# Substitutions in a minibinder against a Hyphomicrobiales host attachment protein

The target is the host attachment protein from Hyphomicrobiales, or possibly one domain of it.

Target sequence: MQLSLPHDALVVVCDARRALFLRNEGDELFPNLQVERHAEAPENGVDAAAGTDRPGRRQNAVGPASAVESADRHREAKVQFAEETMRTLESLHKAMQPPGLVLVAPPRMLAAMRECLADDMRATLLAEVGKDLTKHPVYEIERLLTNA

Starting binder sequence: MSEEKAKEILEKLEEYVKAGEGPDEFKEFAYENVMKLIEAGYKDAYEEILRLKEVMKNEYLERAVKWLLNLYEQAQ

Predicted complex (target, then binder):
């Protein structure tokens, strides 16, 4: 991809588990993406249980109904992380006033993020990239976006 | 043996800087070879990259060397 990232452009690279908020400390010719913020989805909230010895909650139904409840919680956690990611983006965008914004996420998450973009953020949008690039080191993300 | 590979990469980078050719070719070579340079374990690689600033007094190429140092550090 051959994006031109102005100095101070904001690049959000995320999936359902992680979000990287990158700032271009370089320029369009010599980009230099640096991590401004990173976030990870919390593990299932079950780990945050208070550790009480509450006797009535044995959860004897471990079968299919329990699996459905676990899948629903994972889905809700993914939606919550996407919403939290967009709140972080809004806060950073307001604070940084970036001249450009790039969103990089898997297609379904990208569609959800697009629905949450306020007009001022949308006005700065340079590109949307429907890929999960969170597994790459930052310099490879930079290469893939600007020089690949 | 690894040191020789690192020196070849550094010599090629110096050639790009001296030629003053398009930054895309320089950046592509740097992106493709930075991990090879790091894996070679050449102790003086950072300092030799830094010396490329002395090869040329072109503002754009000074930016190119600064960019290369940042890439090298970031890939660590």
């Amino acid at each position: 991809m051959q994006l031109s990232l102005p100095h101070d452009a904001l690049v959000v690279v995320c999936d359902a588990r992680r979000a990287l908020f990158l700032r271009n400390e370089g320029d369009e010719l010599f980009p230099n993406l640096q991590v401004e913020r990173h976030a990870e989805a919390p593990e299932n909230g079950v780990d945050a249980a208070a550790g009480t010895d509450r006797p009535g909650r044995r959860q004897n139904a471990v079968g299919p109904a329990s699996a459905v409840e676990s899948a629903d919680r994972h889905r809700e956690a993914k939606v919550q992380f996407a919403e939290e990611t967009m709140r972080t983006l809004e806060s950073l965008h307001k604070a940084m006033q970036p001249p450009g914004l790039v969103l990089v996420a898997p297609p379904r998450m990208l569609a959800a993020m697009r629905e949450c973009l306020a007009d001022d953020m949308r006005a700065t949008l340079l590109a949307e990239v429907g890929k999960d690039l969170t597994k790459h080191p930052v310099y490879e993300i930079e290469r893939l976006l600007t020089n690949a | 043996m690894s040191e020789e590979k690192a020196k070849e990469i550094l010599e090629k980078l110096e050639e790009y800087v001296k030629a003053g050719e398009g930054p895309d070719e320089f950046k592509e070579f740097a992106y493709e070879n930075v991990m090879k340079l790091i894996e070679a374990g050449y102790k003086d690689a950072y300092e030799e990259i830094l010396r490329l600033k002395e090869v040329m007094k072109n503002e754009y190429l000074e930016r190119a060397v600064k960019w290369l140092l940042n890439l090298y550090e970031q890939a660590q």

All structures and binding effects described here come from computational prediction, and none has been measured.

## Glutamate in place of Asp24 and proline in place of Met35

With glutamate in place of Asp24 and proline in place of Met35, both in binder helix 2, predicted affinity increases greatly over the starting design. Asp24 only grazes target Asn147, whereas Glu24 hydrogen-bonds to it through the binder backbone. Pro35 rests against target Tyr139, as methionine did. Elsewhere, binder Pro23 and Val34 lose their packing against target Phe30 and Tyr139, respectively, and binder Glu28 loses its hydrogen bond to target Asn147.

These contacts do not readily explain so large a gain, and neither substitution can be credited alone. The mutant becomes the running best.

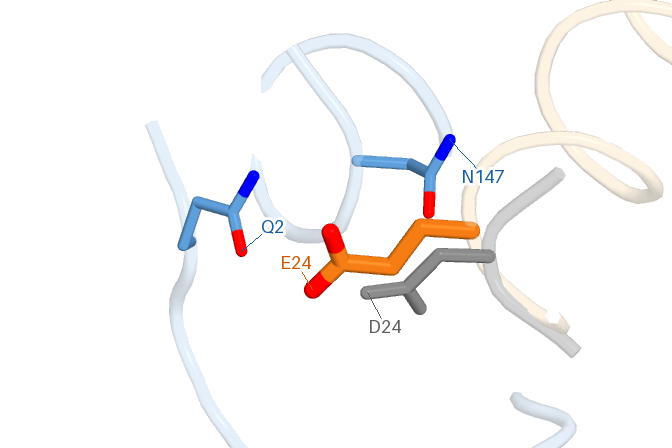
Glutamate in place of Asp24 near target Gln2 and Asn147, with the old side chain gray, the new one orange and target residues blue. Only one of the repeated predictions is pictured each time, with dashes for its possible hydrogen bonds; only those that persist from model to model count as bonds in the text.

## Phenylalanine in place of Trp67

The mutant with phenylalanine in place of Trp67, in helix 4, is a poorer predicted binder than the running best. Both rings lie against target Phe30, but only tryptophan has a ring NH to donate a hydrogen bond to the backbone of target Pro31. Losing that bond probably contributes to the decline, and Trp67 stays.

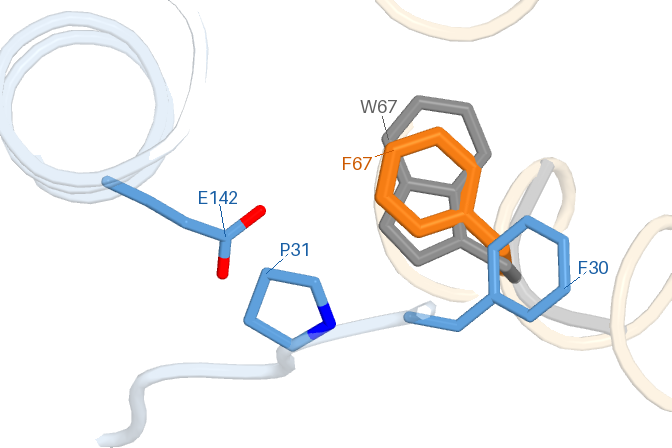
Phenylalanine in place of Trp67, with target Phe30, Pro31 and Glu142.

## Methionine in place of Trp67

Methionine in place of Trp67 is strongly disfavored by the calculation and is dropped. It still touches target Phe30 but cannot bond to the Pro31 backbone. Binder Gln74 and Arg63 gain contacts, while binder Glu24 and Glu28 lose polar links to the target. The steeper fall than with phenylalanine suggests that an aromatic face matters here in addition to the hydrogen bond.

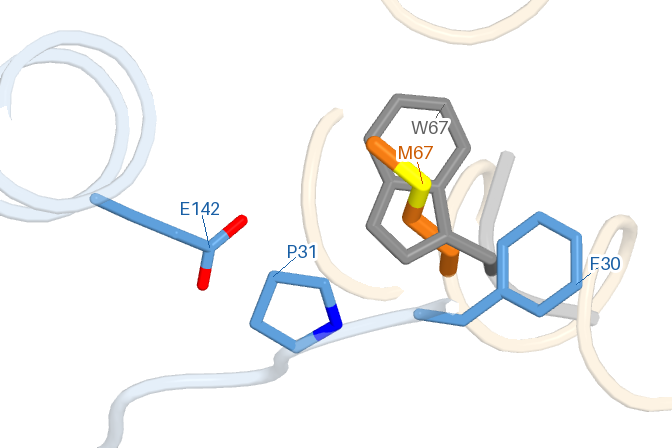
Methionine in place of Trp67, with target Phe30, Pro31 and Glu142.

## Tryptophan in place of Tyr60 and methionine in place of Arg63

Predicted affinity decreases with tryptophan in place of Tyr60 and methionine in place of Arg63, both in helix 4. Trp60 keeps tyrosine's packing against target Leu29 and Phe30. Met63 remains on target Phe30 but, being uncharged, forfeits the salt bridge to target Asp27. Either substitution could be responsible, and neither is kept.

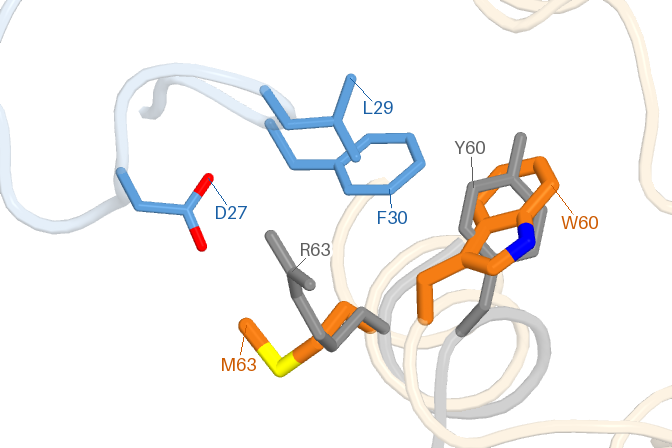
Tryptophan in place of Tyr60 and methionine in place of Arg63, with target Asp27, Leu29 and Phe30.

## Tryptophan in place of Tyr31 and asparagine in place of Gln74

Combining tryptophan in place of Tyr31 with asparagine in place of Gln74 gives a mutant that is inferior by the score. In helix 2, Trp31 preserves the hydrogen bond to target Glu142 and the packing along that target helix, although binder Lys27 loses touch with target Asn147. In helix 4, the shorter Asn74 bonds to target Asn32 and Gln34, giving up the target's Leu33 backbone and Tyr139. Reduced reach at 74 or extra bulk at 31 may be the cost, and both substitutions are discarded.

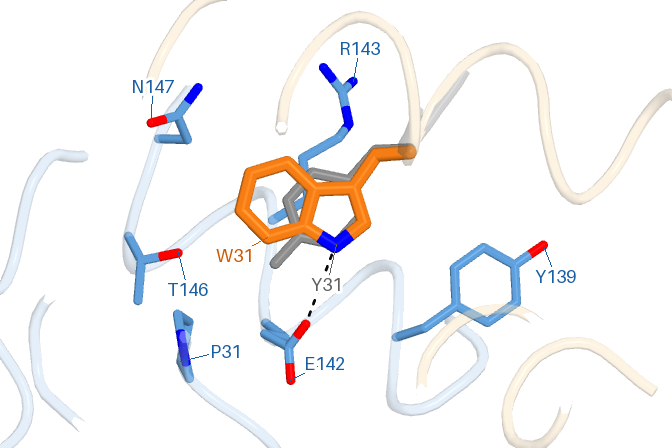
Tryptophan in place of Tyr31, with target Pro31, Tyr139, Glu142, Arg143, Thr146 and Asn147.

## Arginine in place of Glu24

Arginine in place of Glu24 yields a better predicted binder. The residue keeps its backbone hydrogen bond to target Asn147, adds a bond to that residue's own backbone and reaches target Gln2. Binder Glu28 also regains its bond to target Asn147. These added polar contacts may account for the gain in this setting, and Arg24 joins the running best.

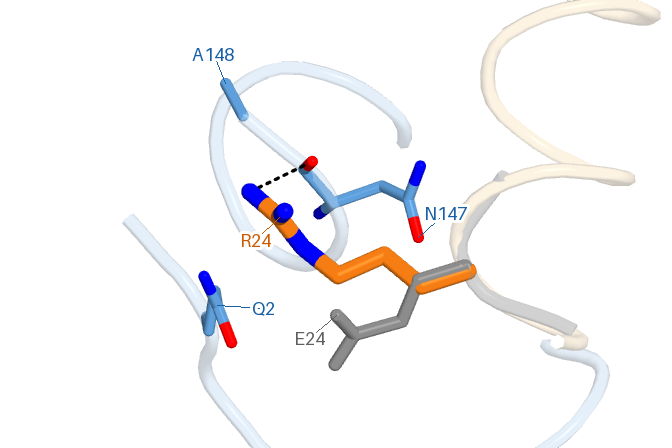
Arginine in place of Glu24, with target Gln2, Asn147 and Ala148.

## Phenylalanine in place of Arg63

With phenylalanine in place of Arg63, predicted affinity decreases. Contact with target Phe30 persists, the salt bridge to target Asp27 disappears, and binder Gln74 gains a bond to the backbone of target Tyr139. The lost charge need not be the cause, since a rigid ring may simply fit poorly beside this target loop. Arg63 is retained.

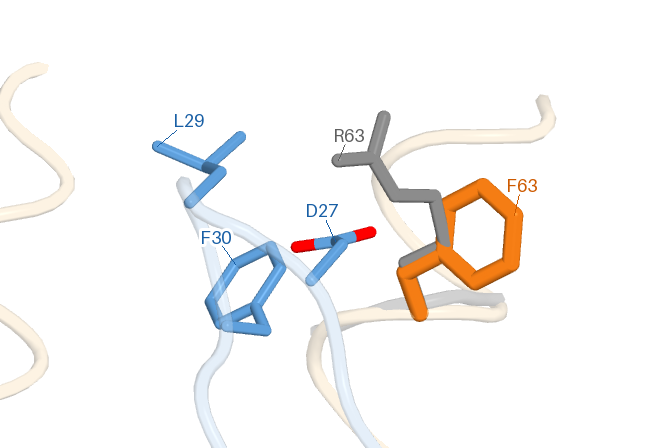
Phenylalanine in place of Arg63, with target Asp27, Leu29 and Phe30.

## Glycine in place of Leu61

The mutant carrying glycine in place of Leu61, in helix 4, is superior by the score and becomes the running best. Neither residue makes lasting contact with the target. Binder Gln74 gains the hydrogen bond to the backbone of target Tyr139, but that bond also appears in disfavored mutants, so the contacts leave the gain unexplained. A small shift in helix packing is possible, although glycine usually destabilizes helices.

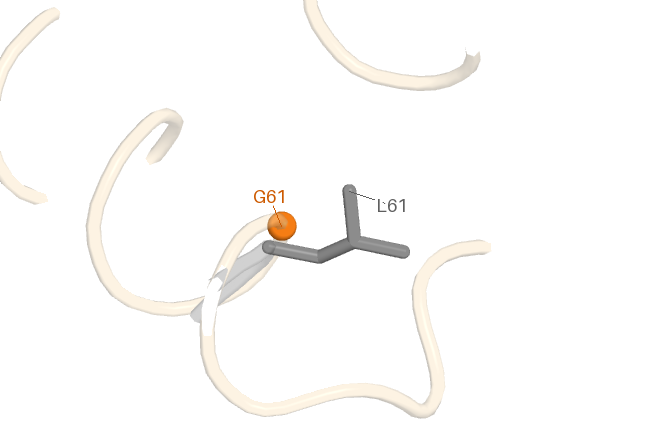
Glycine in place of Leu61, with no target residue near enough to draw.

## Isoleucine in place of Arg63

Isoleucine in place of Arg63 leaves predicted affinity about the same. It lies against target Phe30 without pairing with target Asp27, and binder Gln74 picks up contact with target Val138. The salt bridge thus appears dispensable in this background. The running best is unchanged.

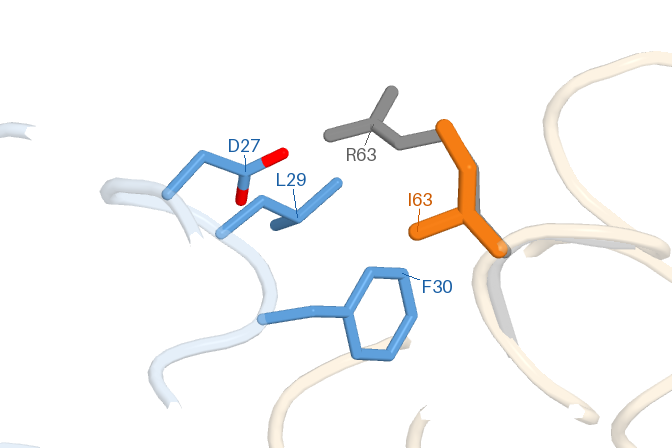
Isoleucine in place of Arg63, with target Asp27, Leu29 and Phe30.

## Glutamate in place of Arg24

Restoring glutamate in place of Arg24 is roughly neutral by the score. The backbone hydrogen bond to target Asn147 survives, while contact with target Gln2 and the bond from binder Glu28 to target Asn147 are lost. Arginine's earlier advantage is not evident with Gly61 present, so it may depend on context. Arg24 nevertheless stays.

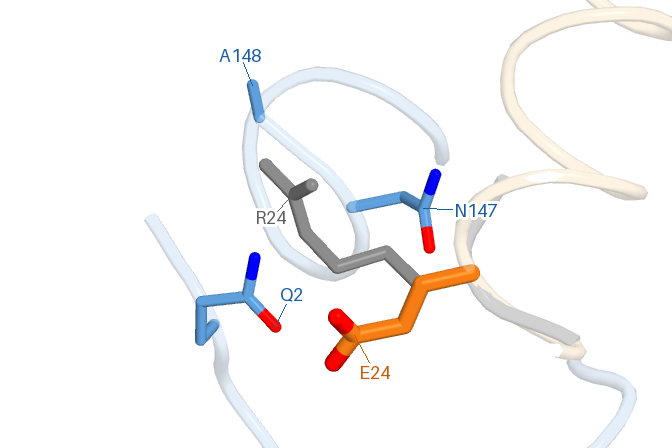
Glutamate in place of Arg24, with target Gln2, Asn147 and Ala148.

## Methionine in place of Arg24

Methionine in place of Arg24 gives a comparable predicted binder and is not adopted. It packs against target Gln2 and Asn147 and keeps the backbone hydrogen bond, though binder Glu28 again loses its bond to target Asn147. Reliance on the main chain would explain why such different side chains serve here.

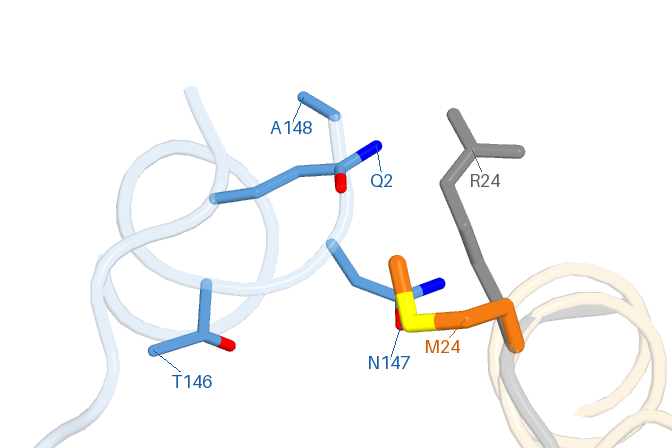
Methionine in place of Arg24, with target Gln2, Thr146, Asn147 and Ala148.

## Tryptophan in place of both Pro35 and Leu71

Predicted affinity decreases sharply with tryptophan in place of both Pro35 and Leu71. The new rings, on helices 2 and 4, still meet target Tyr139. However, binder Glu28 loses its links to target Arg143 and Asn147, and binder Asn70 parts from target Asn32. Crowding around the target tyrosine may displace the wider interface, though neither ring can be blamed alone. Both are rejected.

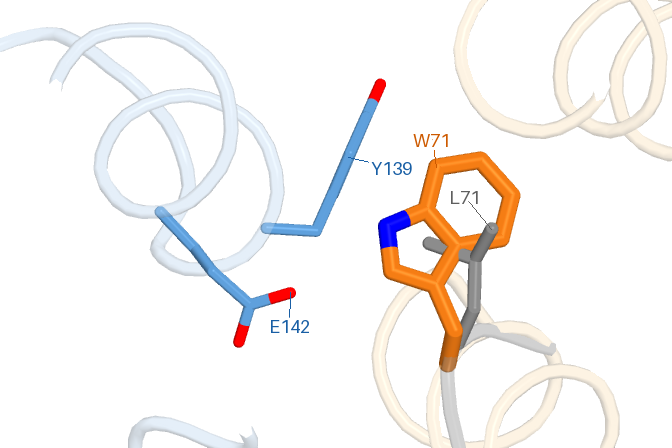
Tryptophan in place of Leu71, with target Tyr139 and Glu142.

## Lysine in place of Glu28

Lysine in place of Glu28, in helix 2, is neither favored nor disfavored by the calculation. The charge reversal removes the salt bridge to target Arg143 and the hydrogen bond to target Asn147, while binder Arg24 gains a bond to the backbone of target Ala148. The glutamate's interactions seem to add little, or else are offset. Glu28 remains in the running best.

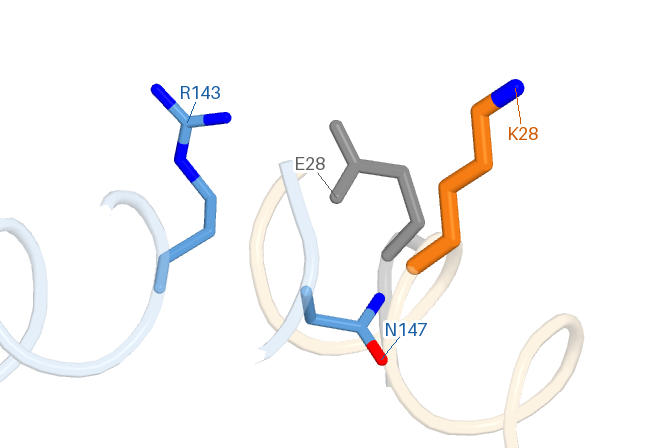
Lysine in place of Glu28, with target Arg143 and Asn147.

## Aspartate in place of Glu28

With aspartate in place of Glu28, predicted affinity is essentially unchanged. The shorter acid still pairs with target Arg143 but no longer bonds to target Asn147, and binder Glu32 forms its own salt bridge to the same arginine. Extra charge pairing brings no evident benefit, and the substitution is left out.

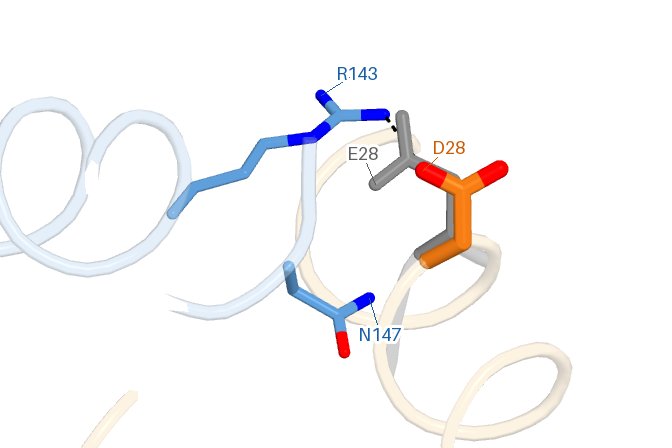
Aspartate in place of Glu28, with target Arg143 and Asn147.

## Glutamate in place of Arg63

The mutant with glutamate in place of Arg63 is about level by the score and does not replace the running best. It loses the salt bridge to target Asp27 but maintains contact with target Phe30. As with isoleucine, this suggests that fit matters more than charge here.

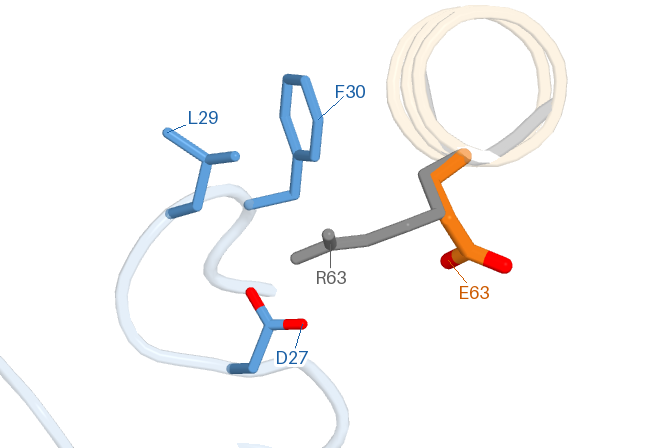
Glutamate in place of Arg63, with target Asp27, Leu29 and Phe30.

## Leucine in place of Gln74

Leucine in place of Gln74 makes little difference to predicted affinity. Glutamine's hydrogen bonds to the backbone of target Leu33 and Tyr139 vanish, while leucine nestles against target Val138 as well as Tyr139. Nonpolar contact plausibly compensates for the missing bonds. Gln74 is kept.

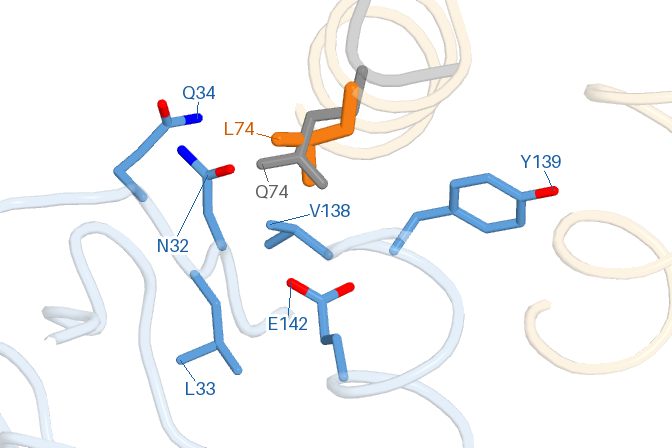
Leucine in place of Gln74, with target Asn32, Leu33, Gln34, Val138, Tyr139 and Glu142.

## Methionine in place of Pro35 and serine in place of Ala75

Methionine in place of Pro35, together with serine in place of Ala75, produces a poorer predicted binder. Met35 contacts target Tyr139 as proline does, but the more polar Ser75, at the end of helix 4, only brushes the ring that alanine sat against. Binder Gln74 also loses its bond to that tyrosine's backbone. A looser helix end is one possible cause and removal of the proline another. Neither substitution is carried forward.

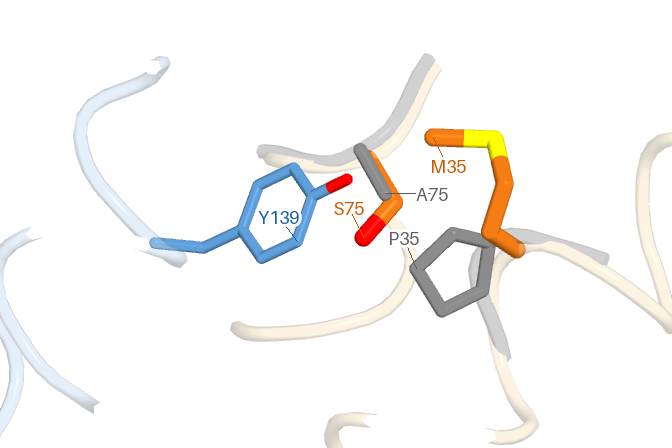
Methionine in place of Pro35 and serine in place of Ala75, with target Tyr139.

## Asparagine in place of Arg24 and lysine in place of Glu28

Predicted affinity holds roughly steady with asparagine in place of Arg24 and lysine in place of Glu28. Asn24 loses target Gln2 but preserves the backbone bond to target Asn147, while Lys28 gives up glutamate's bonds to target Arg143 and Asn147. Both positions again appear tolerant, and the running best stands.

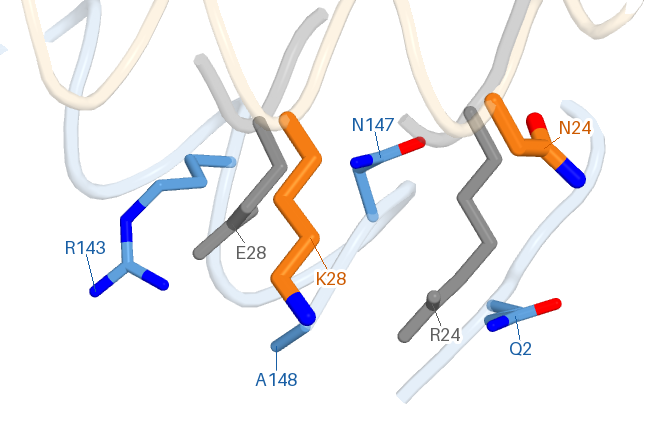
Asparagine in place of Arg24 and lysine in place of Glu28, with target Gln2, Arg143, Asn147 and Ala148.

## Serine in place of Glu28 and alanine in place of Tyr31

The mutant with serine in place of Glu28 and alanine in place of Tyr31 is far inferior by the score and is discarded. Tyr31 spans target Tyr139, Glu142, Arg143 and Asn147 and hydrogen-bonds to the glutamate, whereas alanine reaches only target Arg143. Ser28 makes only glancing contacts, and binder Arg24 loses its backbone bond to target Asn147. New contacts from binder Trp67 and Gln74 do not compensate. Because position 28 tolerates other substitutions, removal of the tyrosine is the likelier cause, though it is not tested alone.

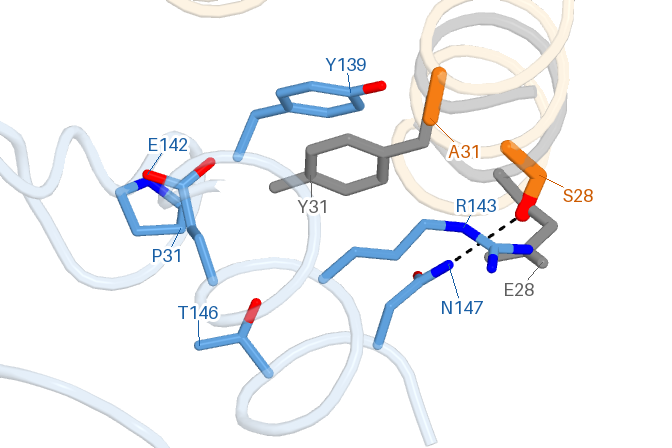
Serine in place of Glu28 and alanine in place of Tyr31, with target Pro31, Tyr139, Glu142, Arg143, Thr146 and Asn147.

## The final design and what the predictions favor

The best design overall has arginine in place of Asp24, proline in place of Met35 and glycine in place of Leu61. It is a far better predicted binder than the starting design, and its interface is modelled with confidence.

Final binder sequence: MSEEKAKEILEKLEEYVKAGEGPREFKEFAYENVPKLIEAGYKDAYEEILRLKEVMKNEYGERAVKWLLNLYEQAQ

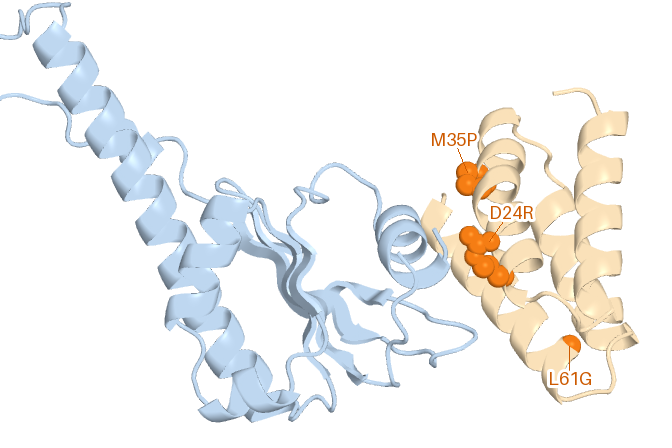
The whole final complex, with the target pale blue, the binder pale orange and side chains that differ from the start as orange spheres.

The predictions favor a binder whose helices 2 and 4 cover both the target loop around Phe30 and the target helix from Val138 to Asn147. At the loop, binder position 67 does best with tryptophan, which offers an aromatic face to target Phe30 and a hydrogen bond to the backbone of target Pro31. Binder Phe26, Lys27, Tyr60 and Ala64 complete this packing, though none is tested alone. Along the target helix, tyrosine at binder position 31 appears central, combining broad contact with a bond to target Glu142.

Around target Tyr139, the favored binder residues are modestly sized and nonpolar (Pro35, Leu71 and Ala75), with either glutamine or leucine at 74. Glycine at binder position 61 is favored for reasons the contacts do not show. Binder positions 24, 28 and 63 accept either charge in the final background, so their salt bridges and other side-chain bonds appear secondary.

The calculations argue against replacing binder Trp67 with phenylalanine or methionine, and against phenylalanine at 63. Less certainly, because the evidence comes from paired substitutions, they also disfavor stripping the ring from position 31, placing tryptophans at both 35 and 71, and putting short polar residues at 74 or 75.